The target is a cupin from Chloroflexota.

Target sequence: MEAYNFLQNVFSSEQELPSDSILSRTLMQNDDMRVILFQFAPGQELSEHTASKPAILHFLSGTARVTLGEDAKSANPNTFIYMQPHLPHSILAETQVAMLLIMLEKGK

Starting minibinder: MKYEVRVILSPYDSPKPTKEFLFYLEQEGKKYSLYESDDGKKINSKKFVSLEEVQFVIDELLEDRNPNTLITMIIKQLR

A model of the two together, with the target as the first chain:
């Protein structure tokens, strides 16, 4: 078990993403959190849903329409969102989007 | 909504996939159900509240049997 995780690049803008698809990949996981990369083809959507754990969305590239509860917002590169458990949310990619999901494994 | 979930296994240091699996994901309201086969009789239906929980289940299911592999999900909505 190493004292740290080091990911030089979490994604490549040159990576081929199948059209009409969403790619997800777990980048790291430990007892405290899980980090997942999501990549959306343009127009792809994660329709409204909830998560059982607190979560962070951090947008790396592209633009998206995000709903958080009843609020609609635009997400751009460097947009950071913290969500408490069970908050309804949705994501609609306006362009190709790369986003990190950091899911917290609440205190032990 | 219904989705096809293609799961690709690859070595961490190689772009070439070694195995692929096909699952189906059905969303009803704010919950998801994961199925291991398409229209066959072998269905492993579990309900989840989020897509990240689906990623957890797939990671757990495949990680023990395929150590040292990168697990990628490619999710495509069925029309």
């Amino acid at each position: 078990m190493e004292a740290y995780n080091f990911l030089q690049n979490v994604f490549s803008s040159e990576q081929e993403l199948p059209s009409d698809s969403i790619l997800s990949r777990t980048l790291m996981q430990n007892d405290d959190m899980r980090v997942i990369l999501f990549q959306f083809a343009p127009g792809q959507e994660l329709s409204e849903h909830t998560a059982s754990k607190p979560a962070i969305l951090h947008f790396l590239s592209g633009t998206a329409r995000v709903t958080l509860g009843e609020d609609a917002k635009s997400a751009n590169p460097n947009t950071f969102i913290y969500m408490q458990p069970h908050l309804p949310h949705s994501i609609l990619a306006e362009t190709q989007v790369a986003m990190l999901l950091i899911m917290l494994e609440k205190g032990k | 909504m219904k989705y096809e979930v293609r799961v690709i296994l690859s070595p961490y240091d190689s772009p070439k996939p070694t195995k692929e699996f096909l699952f189906y994901l059905e969303q009803e309201g704010k919950k998801y159900s994961l199925y291991e086969s398409d229209d066959g009789k072998k269905i492993n239906s579990k309900k989840f509240v989020s897509l990240e929980e689906v990623q957890f289940v797939i990671d757990e299911l495949l990680e023990d049997r395929n150590p040292n592999t990168l697990i990628t999900m490619i999710i495509k909505q069925l029309r």

Every structure and change in binding described here comes from computation, not measurement.

## Candidate 1: positions 51, 71 and 74

The binder's first swaps are L51->Q, I71->F and I74->M. L51, on the helix, rests against target L46, while on the last strand I71 grazes target S24 to T26 and I74 meets target P18. Computed binding drops sharply. No reliable complex emerges to show why, though making a hydrophobic contact polar at 51 may contribute.

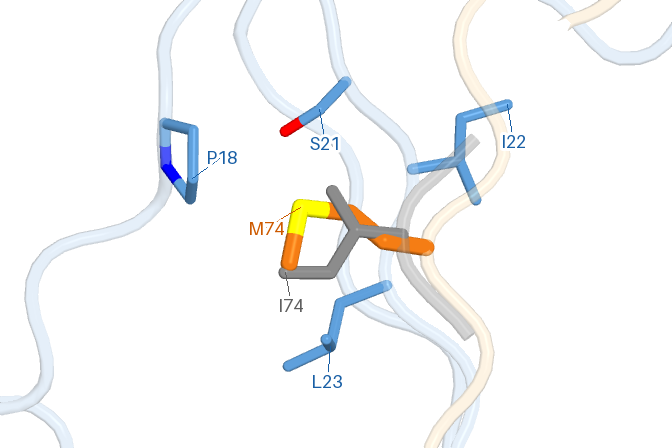
I74->M near target P18 and L23, with the old side chain gray, the new one orange and target residues blue. Only one of the repeated predictions is pictured each time, with dashes for its possible hydrogen bonds; the description keeps to bonds found in a majority of the models.

## Candidate 2: the helix face and position 77

This candidate combines E52->T, F56->Q, D59->S and Q77->D. E52 touches target L101, and F56 covers target R34 and M103. D59 hydrogen-bonds to target T26 and pairs with target R34, while Q77 skims target D20. The calculation strongly disfavors the set and cannot settle on a binding mode. Removing both an aromatic contact and a salt bridge is a plausible cause.

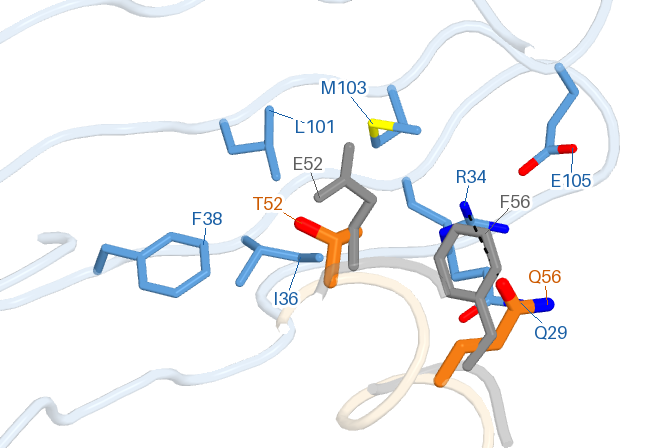
E52->T and F56->Q with target R34, L101 and M103.

## Candidate 3: around the rim

Next come M1->N, K30->E, S50->W and E53->D. Loop residue S50 sits against target H49, K30 and E53 brush target E48 and S52 respectively, and M1 has no lasting contact. Predicted binding is weaker. The binder's placement is uncertain, but tryptophan could crowd the loop, and E30 could repel target E48.

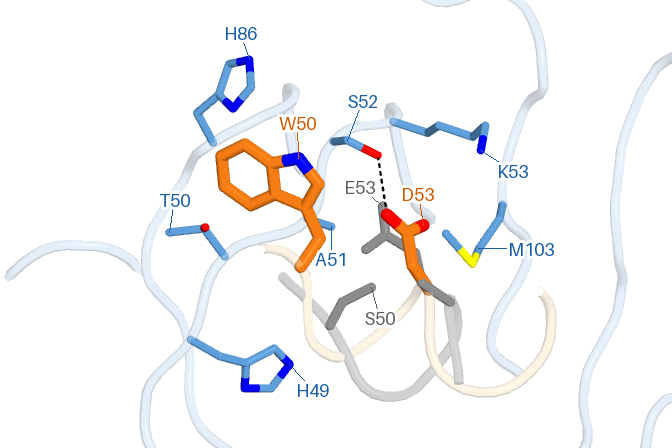
S50->W and E53->D beside target H49 and S52.

## Candidate 4: proline in the helix

F56->P replaces the ring lying on target R34 and M103. It comes with I71->L, near target S24 to T26, and K76->R, against target D20. Computed binding is about unchanged, so the parent sequence stays. P56 still reaches target R34, L71 remains peripheral, and R76 meets target S21. The ring may be dispensable.

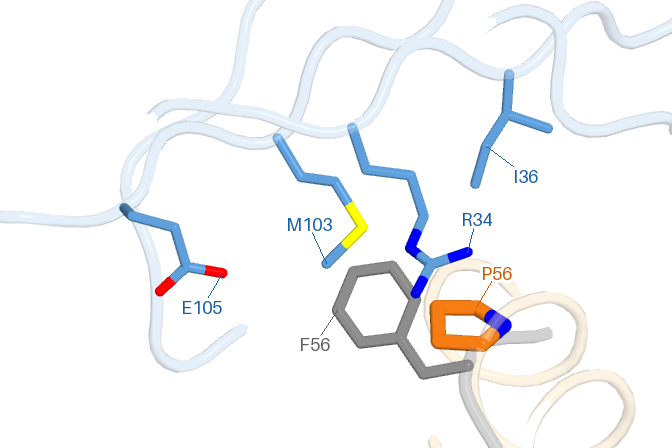
F56->P with target R34, I36 and M103.

## Candidate 5: position 53

The lone swap E53->S changes a helix residue that only grazes target S52. It is predicted to weaken binding, and leaves no dependable bound structure. Such a faint contact does not explain the loss.

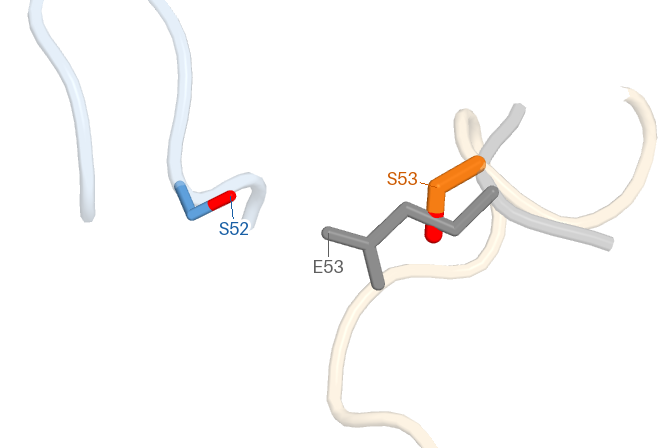
E53->S next to target S52.

## Candidate 6: loop, helix and strand

Here the swaps are V49->I, S50->G, Q55->H and I74->T. V49 has no regular partner, S50 touches target H49, Q55 hydrogen-bonds to target S24, and I74 leans on target P18. Computed binding goes down, with no trustworthy arrangement to inspect. Histidine may not reproduce glutamine's hydrogen bond, and threonine offers less hydrophobic surface.

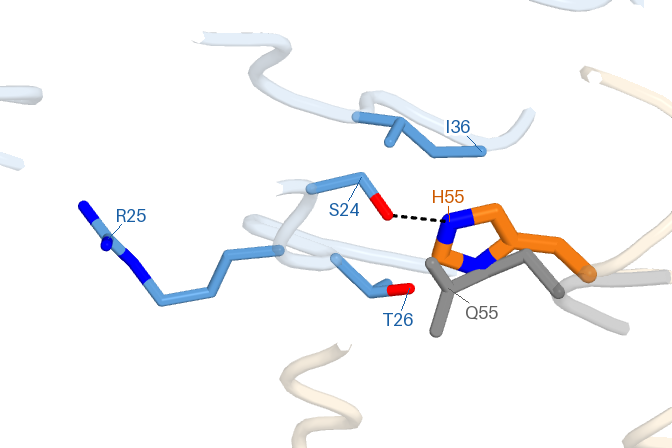
Q55->H with target S24, R25 and T26.

## Candidate 7: positions 30, 51 and 55

K30->E reverses a charge near target E48, L51->M alters the contact with target L46, and Q55->K replaces the partner of target S24. Predicted binding is much weaker. The complex is too uncertain to read, but repulsion at 30 and a charge replacing the neutral amide at 55 are both suspects.

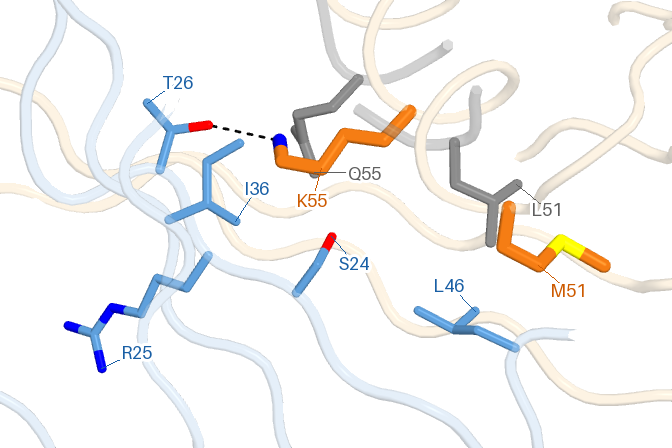
Q55->K and L51->M with target S24, T26 and L46.

## Candidate 8: position 73

M73->I changes a strand residue whose backbone hydrogen-bonds to that of target S24. The calculation favors it, and it joins the parent sequence. The backbone bond persists, and binder Q55 gains a hydrogen bond to target T26. Beta-branched residues such as isoleucine suit strands, so the swap may steady the pairing between the proteins.

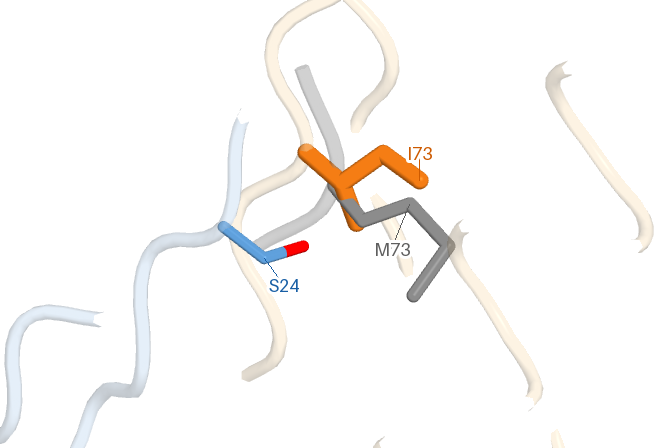
M73->I opposite target S24.

## Candidate 9: positions 52 and 70

This candidate pairs E52->V with L70->Q. In the parent sequence, E52 lies against target F38 and L101 and hydrogen-bonds to target H49, while L70 touches target R25. Computed binding goes up, and both swaps are kept. V52 retains target F38 and L101, and Q70 stays on target R25. That hydrophobic patch probably suits valine better than a carboxylate, although neither swap is tested alone.

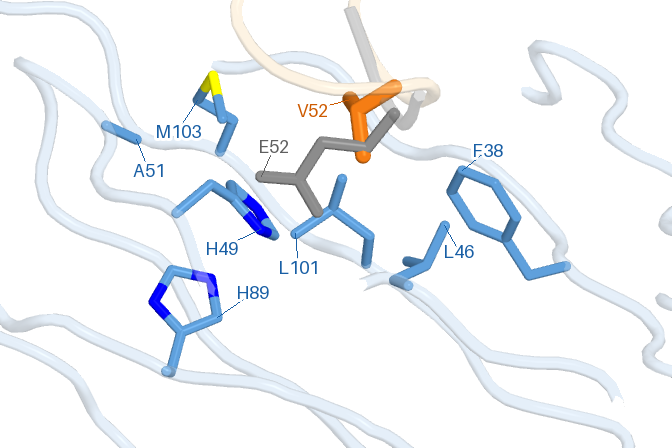
E52->V among target F38, H49 and L101.

## Candidate 10: along the helix

F56->L, E60->D and L62->V all fall in the helix, and only F56 has steady partners, target R34, I36 and M103. The trio is disfavored by the calculation. L56 loses target I36, D60 just reaches target R34, and binder Q55 lets go of target R25. Similar losses need not always be costly, so the cause is unclear.

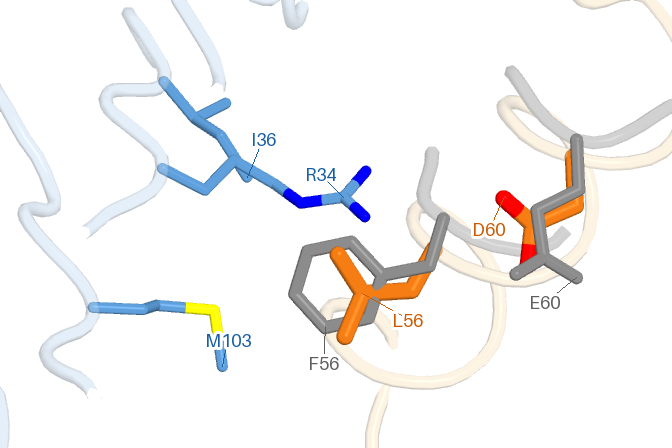
F56->L and E60->D with target R34, I36 and M103.

## Candidate 11: along the strand

The swaps are Q70->K, I74->A, I75->A and Q77->P. The old residues meet target R25, L23, the I22 backbone and, faintly, D20, in that order. Predicted binding is weaker. A75 keeps its backbone bond, but A74 hardly reaches target L23, and binder T72 loses its contact with target L23 and its hydrogen bond to target R25. Thinner packing along the strand may be responsible.

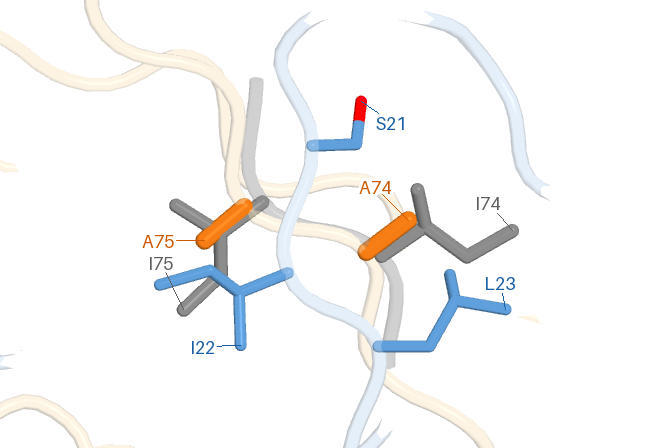
I75->A and I74->A beside target I22 and L23.

## Candidate 12: positions 55, 56 and 74

Q55->N shortens a residue hydrogen-bonded to target S24, T26 and the R25 backbone. With it come F56->L, over target R34, I36 and M103, and I74->Y, on target L23. Computed binding falls steeply. Y74 still meets target L23, and N55 still bonds to target S24 and T26 but loses R25. Binder D59 also loses its bond to target T26, suggesting a disturbed polar network.

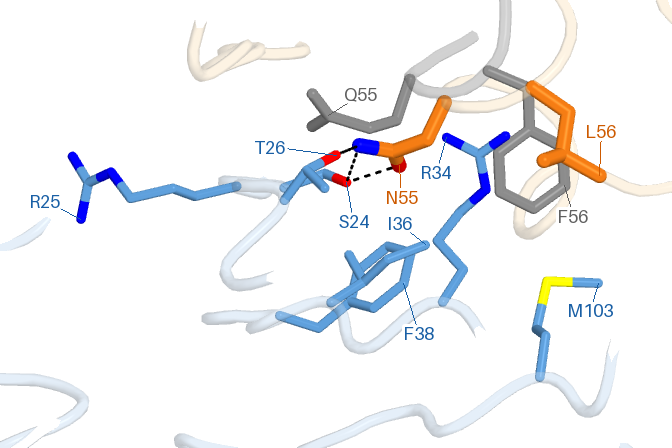
Q55->N and F56->L with target S24, T26 and R34.

## Candidate 13: positions 56 and 70

F56->I revisits the contact with target R34, I36 and M103, while Q70->R changes the neighbor of target R25. Predicted binding holds roughly level, and neither swap is kept. I56 retains target R34 and M103, again suggesting that the ring is optional. R70 stays against target R25 despite their like charges.

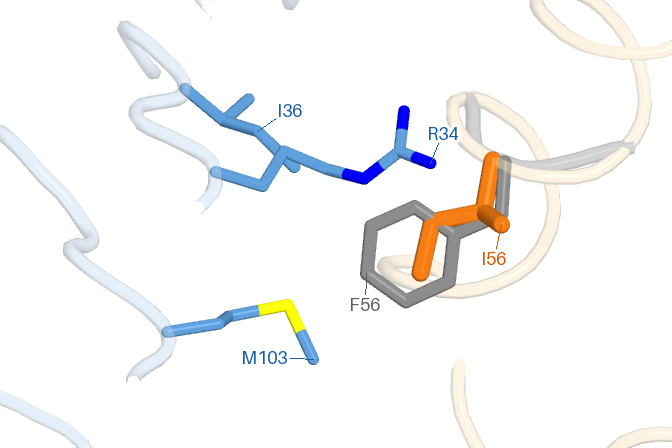
F56->I facing target R34, I36 and M103.

## Candidate 14: positions 3, 56 and 75

Now the swaps are Y3->R, F56->V and I75->A. Y3, on the first strand, has no stable contact, F56 covers target R34, I36 and M103, and I75 pairs with the backbone of target I22. The set is predicted to strengthen binding and enters the parent sequence.

R3 lies along target I22 and hydrogen-bonds to target Q44, and binder K30 gains a salt bridge to target E48. V56 keeps target R34 and M103, and A75 keeps the backbone bond. Arginine's long stem and polar tip may usefully widen the interface, though its share cannot be separated.

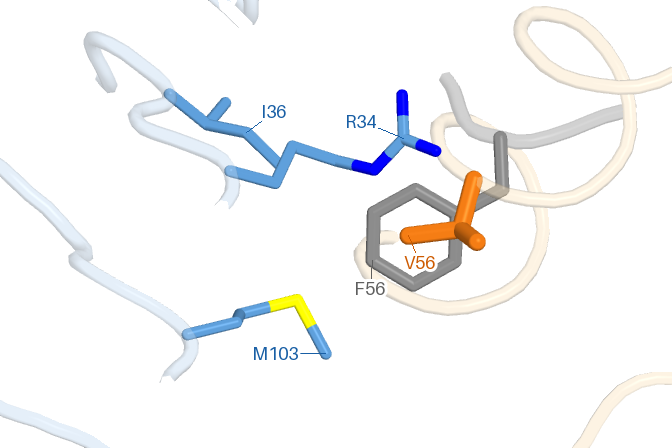
F56->V against target R34, I36 and M103.

## Candidate 15: position 51

L51->H replaces a leucine nestled against target I22 and L46. Computed binding goes down. Histidine touches the same residues, but binder V52 loses target F38 and binder K30 loses its salt bridge. A flat, polar ring probably fits this aliphatic surface less well.

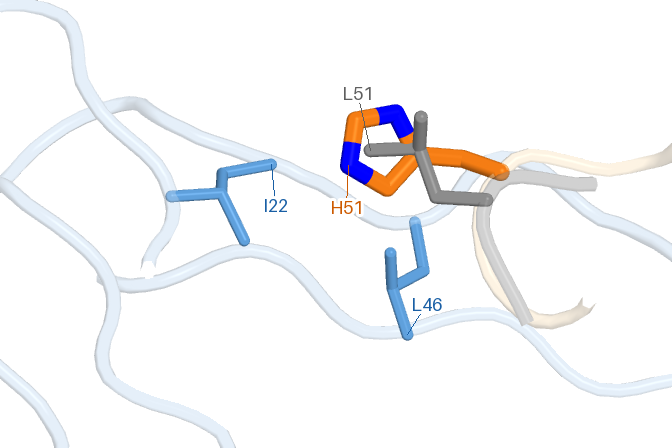
L51->H with target I22 and L46.

## Candidate 16: positions 55, 71 and 77

This candidate carries Q55->N, I71->E and Q77->R. Q55 hydrogen-bonds to target S24 and T26. I71 and Q77 pair with the backbone at target T26 and D20 respectively, and Q77 also bonds to target Q44. Predicted binding is far weaker, with no credible docked structure. Asparagine at 55 again accompanies a large loss, but either new charge could also matter.

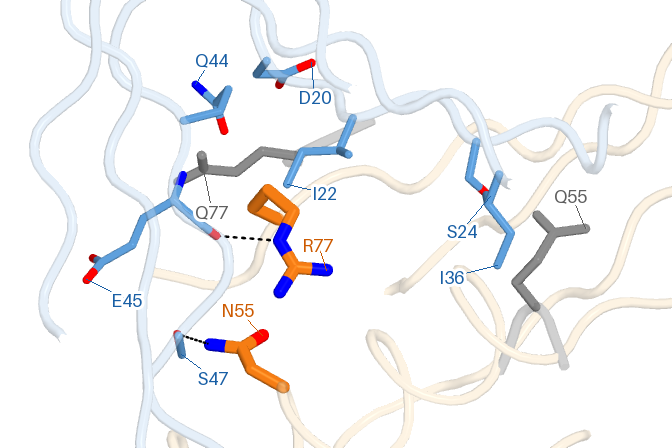
Q77->R and Q55->N with target D20, S24 and Q44.

## Candidate 17: the helix and its flanking loops

V49->S, E60->D, L62->V and N66->Y arrive together. V49 brushes target H49 and T50, E60 now forms a salt bridge with target R34, and L62 and N66 have no steady partners. Computed binding rises, and all four are carried forward. D60 keeps the salt bridge, and no new contact explains the gain. The swaps at 60 and 62 also appear in candidate 10, so their companions or background seem to matter.

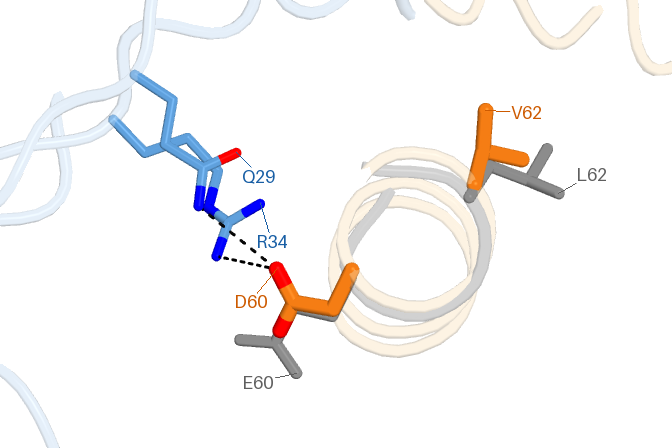
E60->D and L62->V with target Q29 and R34.

## Candidate 18: positions 3, 74 and 77

R3->Y restores the original residue, alongside I74->K and Q77->H. R3 touches target I22, I74 covers target P18 and L23, and both R3 and Q77 hydrogen-bond to target Q44. The calculation heavily disfavors the combination. Y3 disengages, K74 loses target P18, and H77 keeps only the backbone bond to target D20. Releasing target Q44 and charging a hydrophobic contact may both hurt.

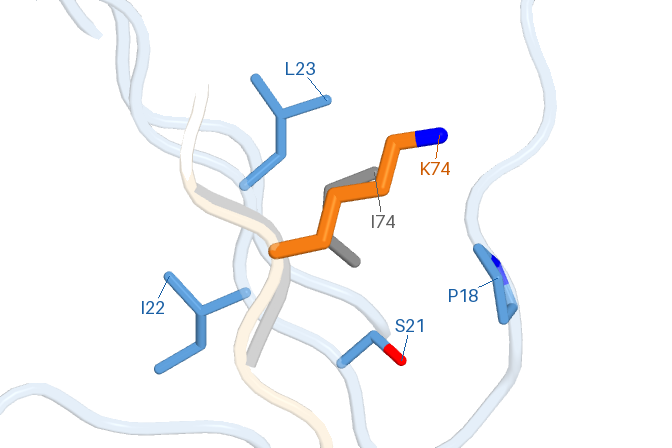
I74->K near target P18 and L23.

## Candidate 19: position 63 and the C-terminus

The swaps are E63->Q, A75->S, K76->L and R79->I. E63 has no lasting contact, A75 pairs with target I22, K76 skims target S19 to S21, and R79 forms a salt bridge with target D20. Computed binding drops a long way. S75 keeps the backbone pairing and L76 meets target D20, but I79 loses contact and binder R3 leaves target I22. The missing salt bridge is a likely contributor.

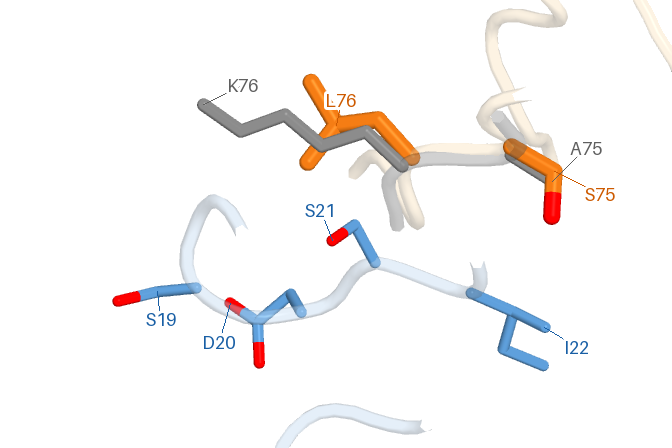
A75->S and K76->L beside target D20 and I22.

## What this target wants

Candidate 17 is the best design, with far stronger predicted binding than the start.

Final sequence: MKREVRVILSPYDSPKPTKEFLFYLEQEGKKYSLYESDDGKKINSKKFSSLVEVQVVIDDLVEDRYPNTQITIIAKQLR

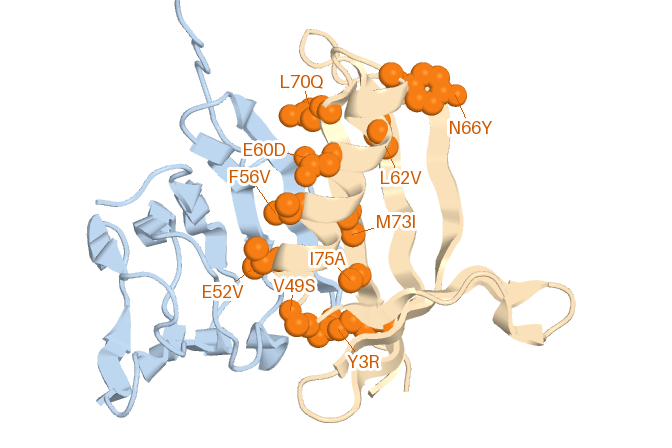
The final complex, with the target pale blue, the binder pale orange and side chains that differ from the start as orange spheres.

The predictions favor a binder strand that pairs through its backbone at 71, 73, 75 and 77 with target T26, S24, I22 and D20. Isoleucine is preferred over methionine at 73, and alanine can suffice at 75. Binder I74 covers target P18 and L23, and every candidate replacing it is disfavored, always alongside other swaps.

On the helix, the favored design puts aliphatic side chains on hydrophobic surfaces: L51 on target L46, V52 on target F38 and L101, and V56 on target M103. Beside them, Q55 hydrogen-bonds to target S24 and T26, and acids at 59 and 60 pair with target R34. At the edges, R3 and Q77 hold target Q44, while K30 and R79 complement target E48 and D20.

Single swaps argue against histidine at 51 and serine at 53. Less directly, the predictions discourage replacing Q55, reversing the charge at 30, or removing the arginines at 3 and 79.